The target is a C40 family peptidase from Peribacillus. The site considered here spans helices, strands and loops, and mixes aliphatic and aromatic side chains with polar and charged ones.

Target sequence: MEAASYHTKAIKVAKSELGTKYKTGGISSSGFDCSGLVKYSYQKAGKNLPRTAADIYKIGKKVKSVQKGDLMFFAPNEAKKPTHVAIYIGNNEFIHSSSSKGVSYAKTIIVIESQSILVRSVYNRRKSSLM

The binder is a nanobody (VHH), with this starting sequence: EVQLLESGGGLVQPGGSLRLSCAASGFKSDESNMSWVRQAPGKGPEWVSGIDSDGPETYYADSVKGRFTISRDNSKNTLYLQMNSLRAEDTAVYYCARFVLDGDDSLRFYRGQGTLVTVSS

In silico complex, binder last:
Amino acid sequence: MEAASYHTKAIKVAKSELGTKYKTGGISSSGFDCSGLVKYSYQKAGKNLPRTAADIYKIGKKVKSVQKGDLMFFAPNEAKKPTHVAIYIGNNEFIHSSSSKGVSYAKTIIVIESQSILVRSVYNRRKSSLM
Amino acid sequence: EVQLLESGGGLVQPGGSLRLSCAASGFKSDESNMSWVRQAPGKGPEWVSGIDSDGPETYYADSVKGRFTISRDNSKNTLYLQMNSLRAEDTAVYYCARFVLDGDDSLRFYRGQGTLVTVSS
């Protein structure tokens, strides 16, 4: 396995888009919605994802703990259908495209008390020395 | 029952040092991402330092880099924060916190009651 995995490349792509505006239906550097950024970032890393947050969630795999590259899904209360998705980048941070700030960072601790957050992985996880 | 118990806080002069401890119970500390979070009077919570469950990487807020060191002793199920070169702006209640997946995949944030650090001349 190469040192640069799908999630490492996807994180780098997402970071390269910091400041790009939010655009409903957006899937490119001209503007992203939430799932558009995630799909774009992982596609550039070689992993093709479904278009919507809910569909990405369905193909995601359960994990035991949150690691870099895992996806954070925001579902209002008990709806079970995520309406927002972000990439966890470690360091208590995630990167997402939000309607108010476009592609930006946020701290996990700030949002977790106000929203239901679900976590799934869309890549092969490596825990050990392959990092 | 999951519990986090912080200790080691106190009054210290600027430039001094303190070591905070966090005794964890009800879970294994190496199975969770663990953090120190602080809250100064009248302010919102500020993430200070973290250690991931899956590796030796440690992380620090810019305001504490070079001065604070996070560590974990898994045999004692205990998280530590060594704080050196303390400044007045470090005055806060310090909380030990964990991020954990509960149930199938829900992310939860747990913290203890905190330990007060006061840096004053």

Residues are numbered sequentially along each chain, not by an antibody scheme. All structures are predicted, and changes in binding are judged by a computed interface score rather than by experiment. The starting design is the first lead, and each variant is made from and compared with the current lead.

## Variant 1: L101M

The CDR3 substitution L101M is predicted to bind worse than the starting design. Leu101 rests against the target's Val63, Lys64, Ser65 and Val119. With methionine, the binder cannot be placed reliably, so its contacts are unknown. Both residues are hydrophobic, which suggests that a compact, branched shape also matters here.

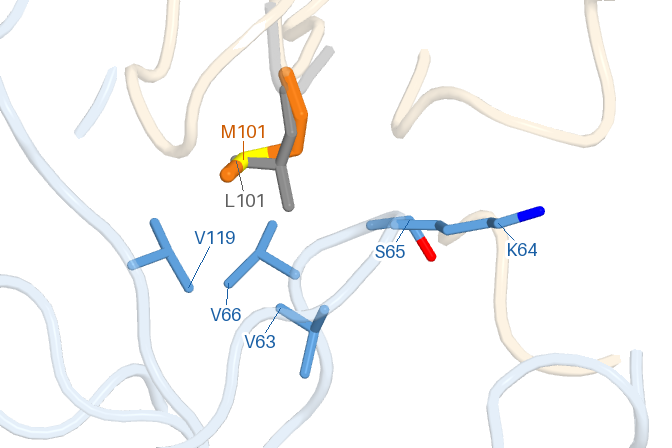
L101M is shown with the old side chain in gray, the new one in orange, and target residues including Val63, Ser65 and Val119 in blue. Only one of the repeated predictions is pictured each time, with dashes for its possible hydrogen bonds; the description keeps to bonds found in a majority of the models.

## Variant 2: L107S

L107S, also in CDR3, is inferior by the score. Leu107 lies against the target's Ile112, Ile117 and Val119 and forms a main-chain hydrogen bond with Ile117. The serine variant has no dependable pose. Serine could in principle keep the backbone bond, so the likelier cost is the loss of nonpolar bulk over this hydrophobic patch.

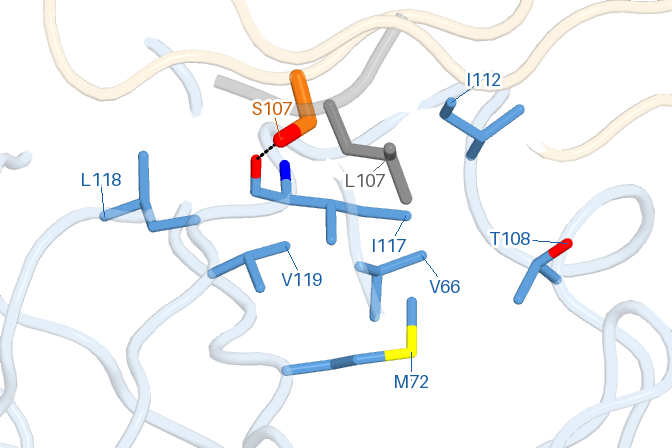
L107S is shown among target residues including Ile112, Ile117 and Val119.

## Variant 3: S53G, E57K, L101I, D105G

Combining S53G and E57K in CDR2 with L101I and D105G in CDR3 leaves the score about level, and the current lead stays. CDR2 loses a hydrogen bond to target Ser65 and a salt bridge to Lys68. Gly105 keeps the backbone bond to target Val119 but gives up the aspartate's contacts with Tyr57, Leu118 and Arg120. Ile101 retains the leucine's partners and adds target Val66, while binder Arg111 gains a salt bridge to Glu113. These gains may offset the losses, but the individual effects cannot be separated.

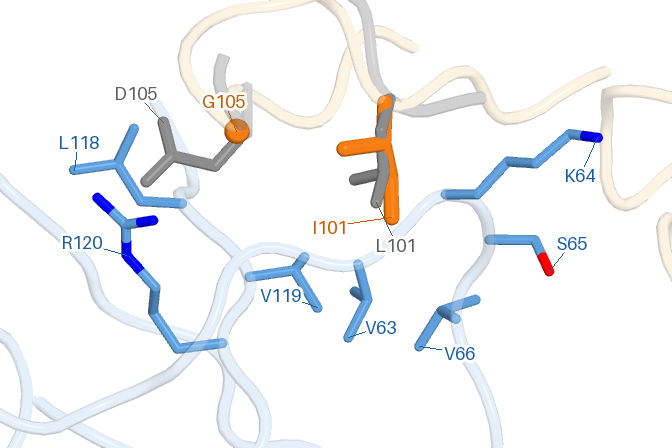
L101I and D105G are shown with target residues including Val63, Val66, Val119 and Arg120.

## Variant 4: L101D

Predicted binding worsens with L101D. No reliable complex emerges to compare with the leucine's packing on target Val63 and Val119. A carboxylate is costly to remove from water, and it probably suits these nonpolar neighbors poorly, even with target lysines nearby.

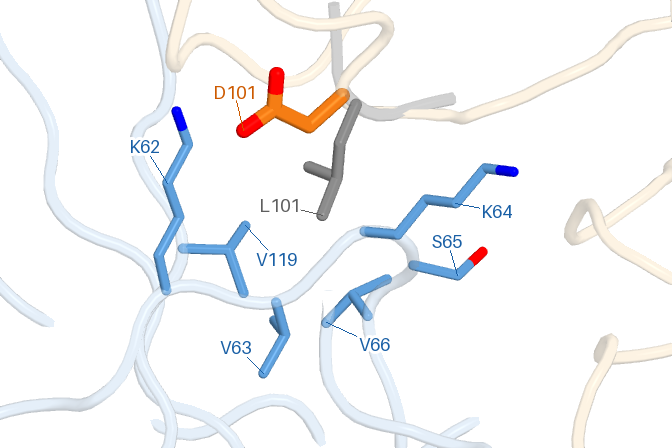
L101D is shown beside the target's Lys62 to Val66 stretch and Val119.

## Variant 5: D105W

D105W in CDR3 is inferior to the current lead by the score. Asp105 hydrogen-bonds to target Tyr57, packs against Tyr57 and Leu118, forms a salt bridge with Arg120 and pairs its backbone with Val119. The tryptophan variant's placement is uncertain. A large, neutral indole cannot replace the charge pair and may be hard to fit.

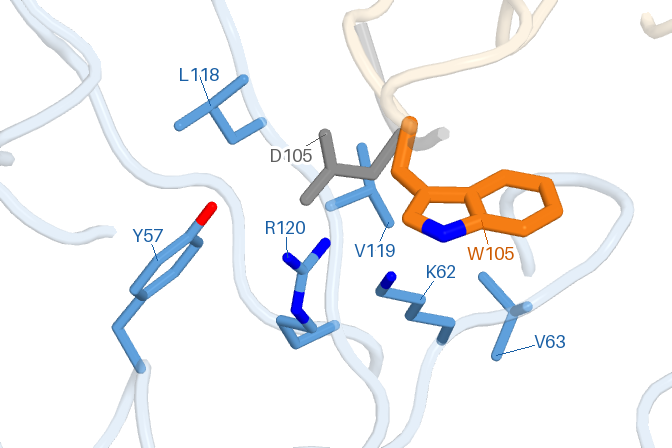
D105W is shown with target residues including Tyr57, Leu118, Val119 and Arg120.

## Variant 6: R108L

The binder carrying R108L in CDR3 is expected to bind worse. Arg108 only grazes target Ile112, and the leucine variant yields no trustworthy pose. The contacts do not explain this result.

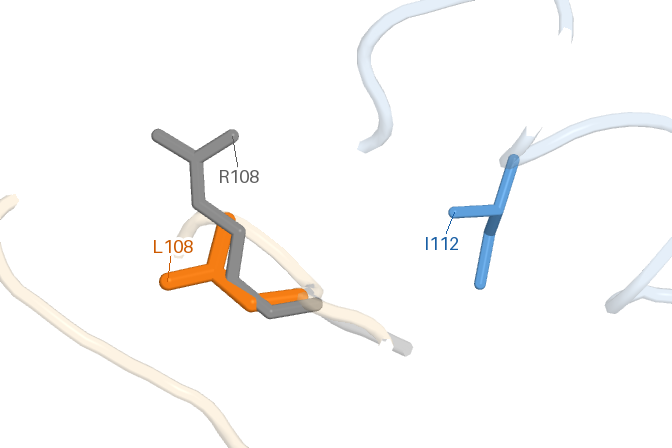
R108L is shown next to target Ile112.

## Variant 7: Y59L, D104A, D105E, R108L

Y59L in CDR2, together with D104A, D105E and R108L in CDR3, is inferior by the score. In the current lead, Tyr59 contacts target Lys68 and Asn91, while Asp104 and Asp105 form salt bridges with target Lys62 and Arg120, respectively. The new contacts cannot be assigned with confidence. Removing the charge at 104 may contribute, but R108L is already unfavorable alone, so the other three cannot be judged separately.

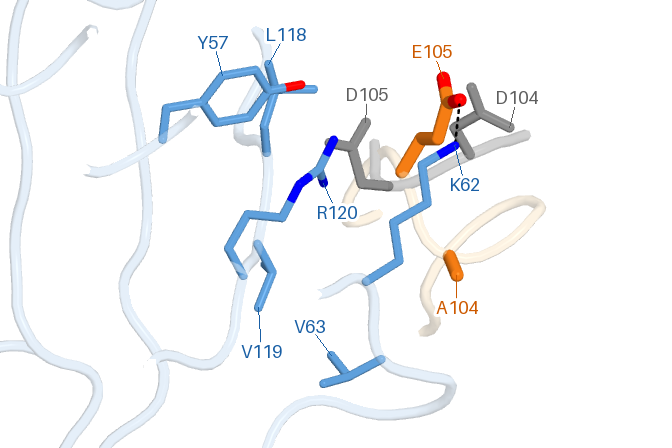
D105E and D104A are shown with target residues including Tyr57, Lys62 and Arg120.

## Variant 8: M34D

The CDR1 substitution M34D is predicted to bind far better, and this variant becomes the current lead. Neither methionine nor aspartate at this position makes a consistent contact with the target, and the differences appear elsewhere. Binder Asp52 gains hydrogen bonds to target Tyr88 and the backbone of Asn91, and framework Trp47 now packs against target Lys107. Binder Leu101 loses its contact with Lys64. The effect therefore seems indirect, perhaps a shift in how the neighboring CDR2 and framework meet the target.

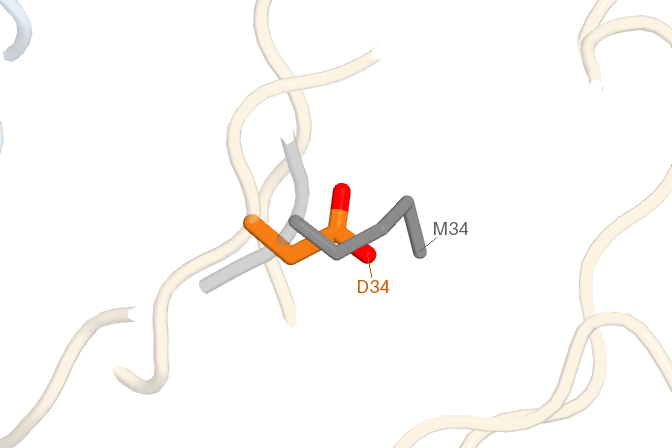
M34D is shown with no target residue close enough to be drawn.

## Variant 9: Y59T, F99W, R108V, F109I

Adding Y59T in CDR2 and F99W, R108V and F109I in CDR3 gives a design that is superior by the score, and all four pass into the current lead. Trp99 keeps the phenylalanine's contacts with target Val66, Tyr88 and Thr108, and exchanges Asn92 for Ile112. Binder Ile109 meets the same target residues as Phe109 did: Ile109, Ile112 and Glu113. Thr59 still touches target Asn91, and Val108, like the arginine, only brushes Ile112.

Elsewhere, binder Trp47 loses its contact with Asn91, and Ser53 loses a hydrogen bond to the target's Val66 backbone. Wider hydrophobic coverage by Trp99 is a plausible benefit, but this variant isolates none of the four substitutions.

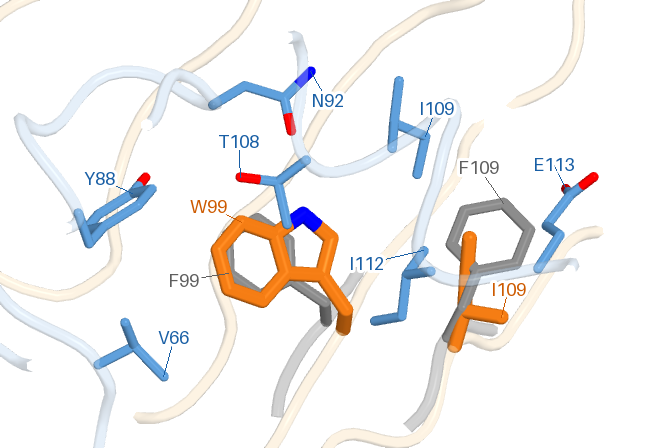
F99W and F109I are shown with target residues including Val66, Tyr88, Thr108, Ile109 and Ile112.

## Variant 10: A97T, L101R, D104P, D105E

The CDR3 set A97T, L101R, D104P and D105E is far inferior by the score. In the current lead, Ala97 touches target Ile109, Leu101 sits among target valines, and Asp104 and Asp105 between them pair with target Lys62, Lys80 and Arg120. The variant has no well-defined binding mode. Arginine brings charge to a largely nonpolar patch, and proline removes an acid while restricting the backbone, so several causes are possible.

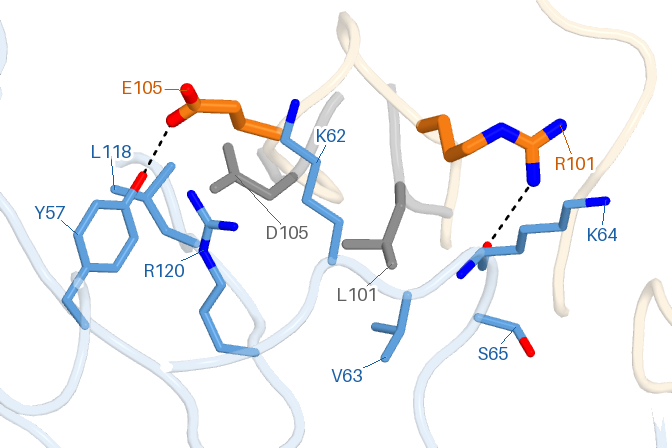
D105E and L101R are shown with target residues including Tyr57, Lys62, Val63 and Arg120.

## Variant 11: D105Y

With D105Y, the binder is predicted to bind worse. Tyr105 keeps the backbone bond to target Val119 and leans against Lys62 and Val63. It forfeits the aspartate's salt bridges to target Lys80 and Arg120 and its contacts with Tyr57 and Leu118. Binder Asn33 also loses its hydrogen bond to Val66, and binder Asp104 its salt bridge to Lys62. As with tryptophan, an aromatic ring appears to be a poor exchange for a small acid in these basic surroundings.

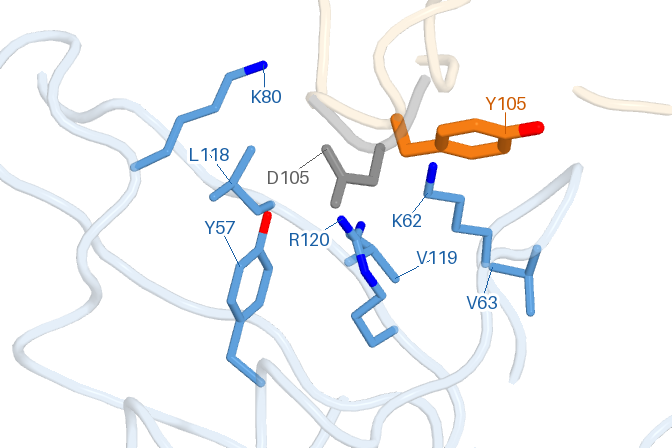
D105Y is shown with target residues including Tyr57, Lys62, Val63, Lys80 and Arg120.

## Variant 12: D52S

Modelled binding is far worse after D52S in CDR2. Asp52 packs against target Tyr88 and Gly90 and hydrogen-bonds to Tyr88 and the Asn91 backbone, whereas serine holds no lasting contact. The losses extend to CDR3, where Trp99 parts from target Thr108 and Ile112, and binder Ile109 from Glu113. Serine seemingly leaves this part of the interface unsupported, with nothing gained in return.

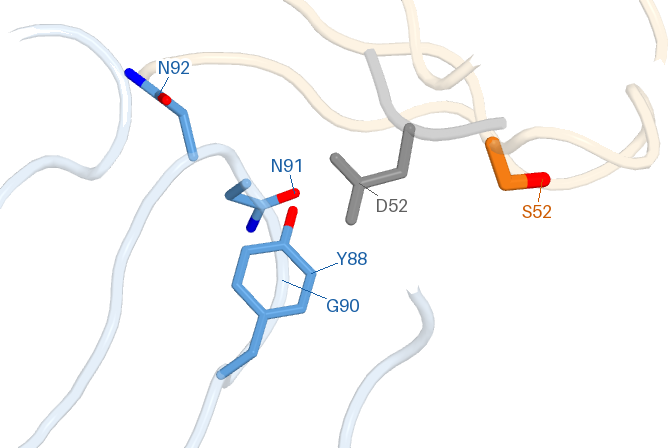
D52S is shown with target Tyr88, Gly90, Asn91 and Asn92.

## Variant 13: D52Y

D52Y is comparable by the score, and the current lead keeps Asp52. Tyrosine also gives up the aspartate's hydrogen bonds and only skims target Val66, but the interface rearranges. The backbone of binder Pro45 hydrogen-bonds to target Lys107, Trp47 trades Lys107 for target Asn91, and Thr59 switches from packing to hydrogen bonding with that asparagine. Binder Asp54 loses its contact with Gln67. The new contacts may supply the compensation that the serine variant lacks.

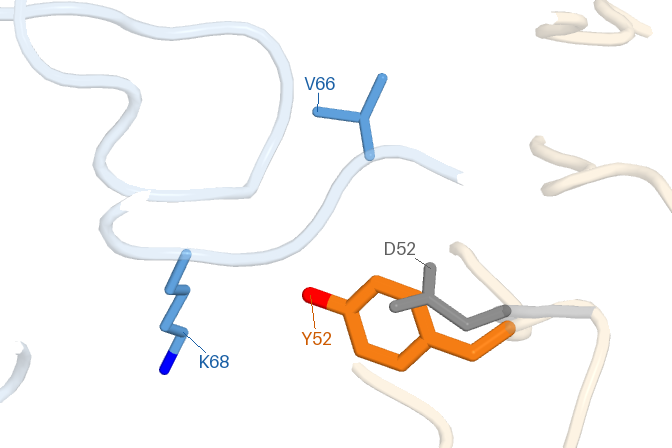
D52Y is shown with target Val66 and Lys68, with the old binder laid onto the new pose.

## Variant 14: N33M, S35K, W99V, D104R

N33M and S35K in CDR1, combined with W99V and D104R in CDR3, are predicted to make binding far worse. In the current lead, Asn33 hydrogen-bonds to the backbone of target Val66, Ser35 lies at the edge of target Asn92, and Trp99 covers a mostly nonpolar surface. No credible pose is obtained for the variant. Valine removes much of that cover, and arginine reverses a charge paired with target Lys62 and Lys80. Either could contribute, although neither is tested alone.

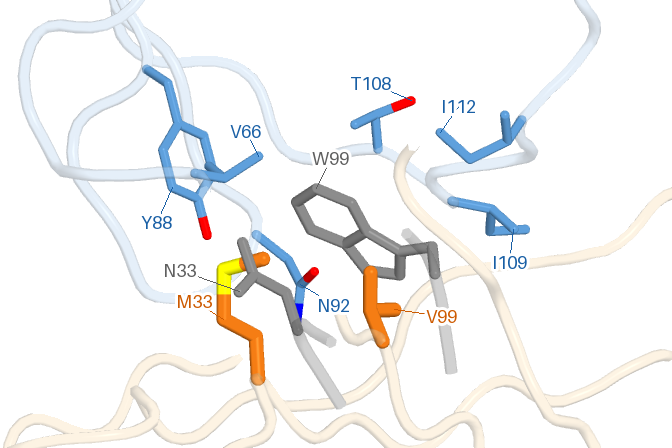
W99V and N33M are shown with target residues including Val66, Tyr88, Thr108 and Ile112.

## Variant 15: T59Y

T59Y, which returns this CDR2 position to tyrosine, is superior by the score and is carried forward. Both residues pack against target Asn91. Binder Ser53 regains its hydrogen bond to the Val66 backbone, while binder Val37, Trp47 and Ile109 lose contacts with target Ile109, Asn92 and Glu113, respectively. The larger ring may seat CDR2 better, though these mixed changes explain the gain only in part. The result also suggests that variant 9 improves despite Y59T.

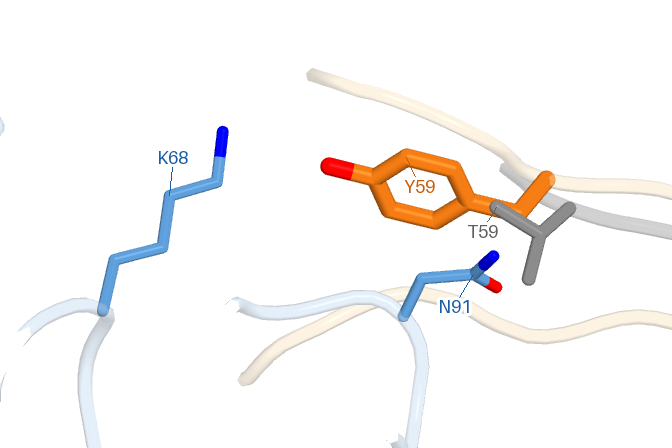
T59Y is shown with target Lys68 and Asn91.

## Variant 16: E57I

The score ranks E57I, in CDR2, as inferior to the current lead. Glu57 forms a salt bridge with target Lys68, while isoleucine finds no stable partner. Binder Trp47 and Ile109 recover their contacts with target Asn92 and Glu113, apparently too little to replace the charge pair. Variant 3 loses the same bridge at no net cost, but its other substitutions may mask the effect.

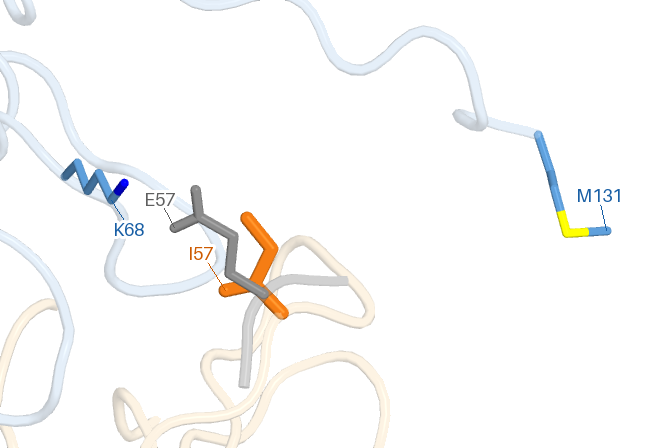
E57I is shown with target Lys68 and Met131.

## Variant 17: W99T

The CDR3 variant W99T is expected to bind far worse. The tryptophan's packing against target Val66, Tyr88, Thr108 and Ile112 gives way to a hydrogen bond from threonine to Asn92. Binder Asn33 gains a hydrogen bond to Tyr88, but Ala97 and Asp105 lose packing against target Ile109 and Tyr57, and Arg111 loses its salt bridge to target Glu113. New polar bonds seem unable to replace a large ring at this position.

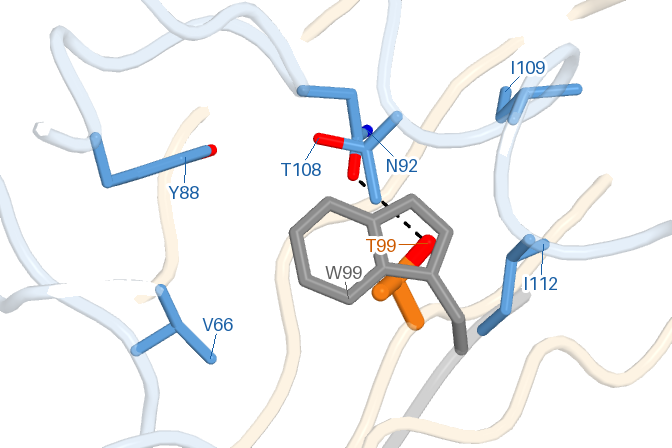
W99T is shown with target residues including Val66, Tyr88, Asn92, Thr108 and Ile112.

## The final design and what the target favors

The best design is variant 15, which is predicted to bind far better than the start and has a confidently modelled interface. It carries M34D, F99W, R108V and F109I, with the starting tyrosine at position 59.

Final sequence: EVQLLESGGGLVQPGGSLRLSCAASGFKSDESNDSWVRQAPGKGPEWVSGIDSDGPETYYADSVKGRFTISRDNSKNTLYLQMNSLRAEDTAVYYCARWVLDGDDSLVIYRGQGTLVTVSS

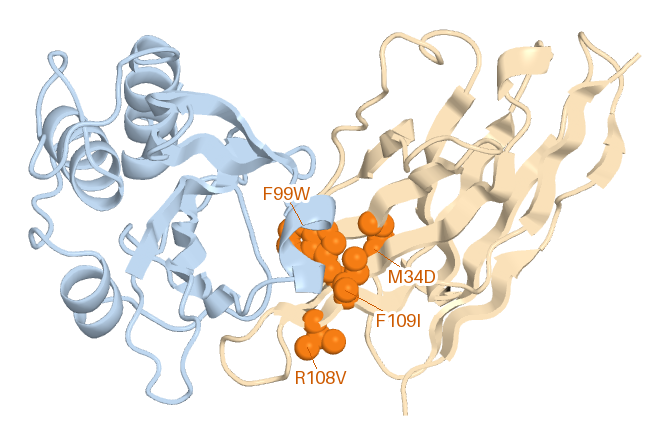
The whole final complex is shown with the target in pale blue, the binder in pale orange and the side chains that differ from the start as orange spheres.

The predictions favor a hydrophobic CDR3 core. This means a large aromatic at binder position 99 against target Val66, Tyr88, Thr108 and Ile112, a branched aliphatic at 101 among the target's valines, and leucine at 107 over target Ile112, Ile117 and Val119. Binder Ala97 and Ile109 extend this surface onto the target's helical isoleucines, while the backbones of positions 105 and 107 pair with its strand at Val119 and Ile117.

Around that core, the predictions favor acids facing the target's basic residues: Glu57 toward Lys68, Asp104 toward Lys62 and Lys80, and Asp105 toward Lys80 and Arg120. In CDR2, tyrosine is preferred to threonine at 59, and position 52 accepts aspartate or, with a rearranged interface, tyrosine. Aspartate is strongly preferred to methionine at 34, although it has no steady contact of its own.

The changes to avoid, by these predictions, are small polar residues at 99 or 107, methionine or a charge at 101, aromatics at 105, serine at 52, isoleucine at 57 and leucine at 108.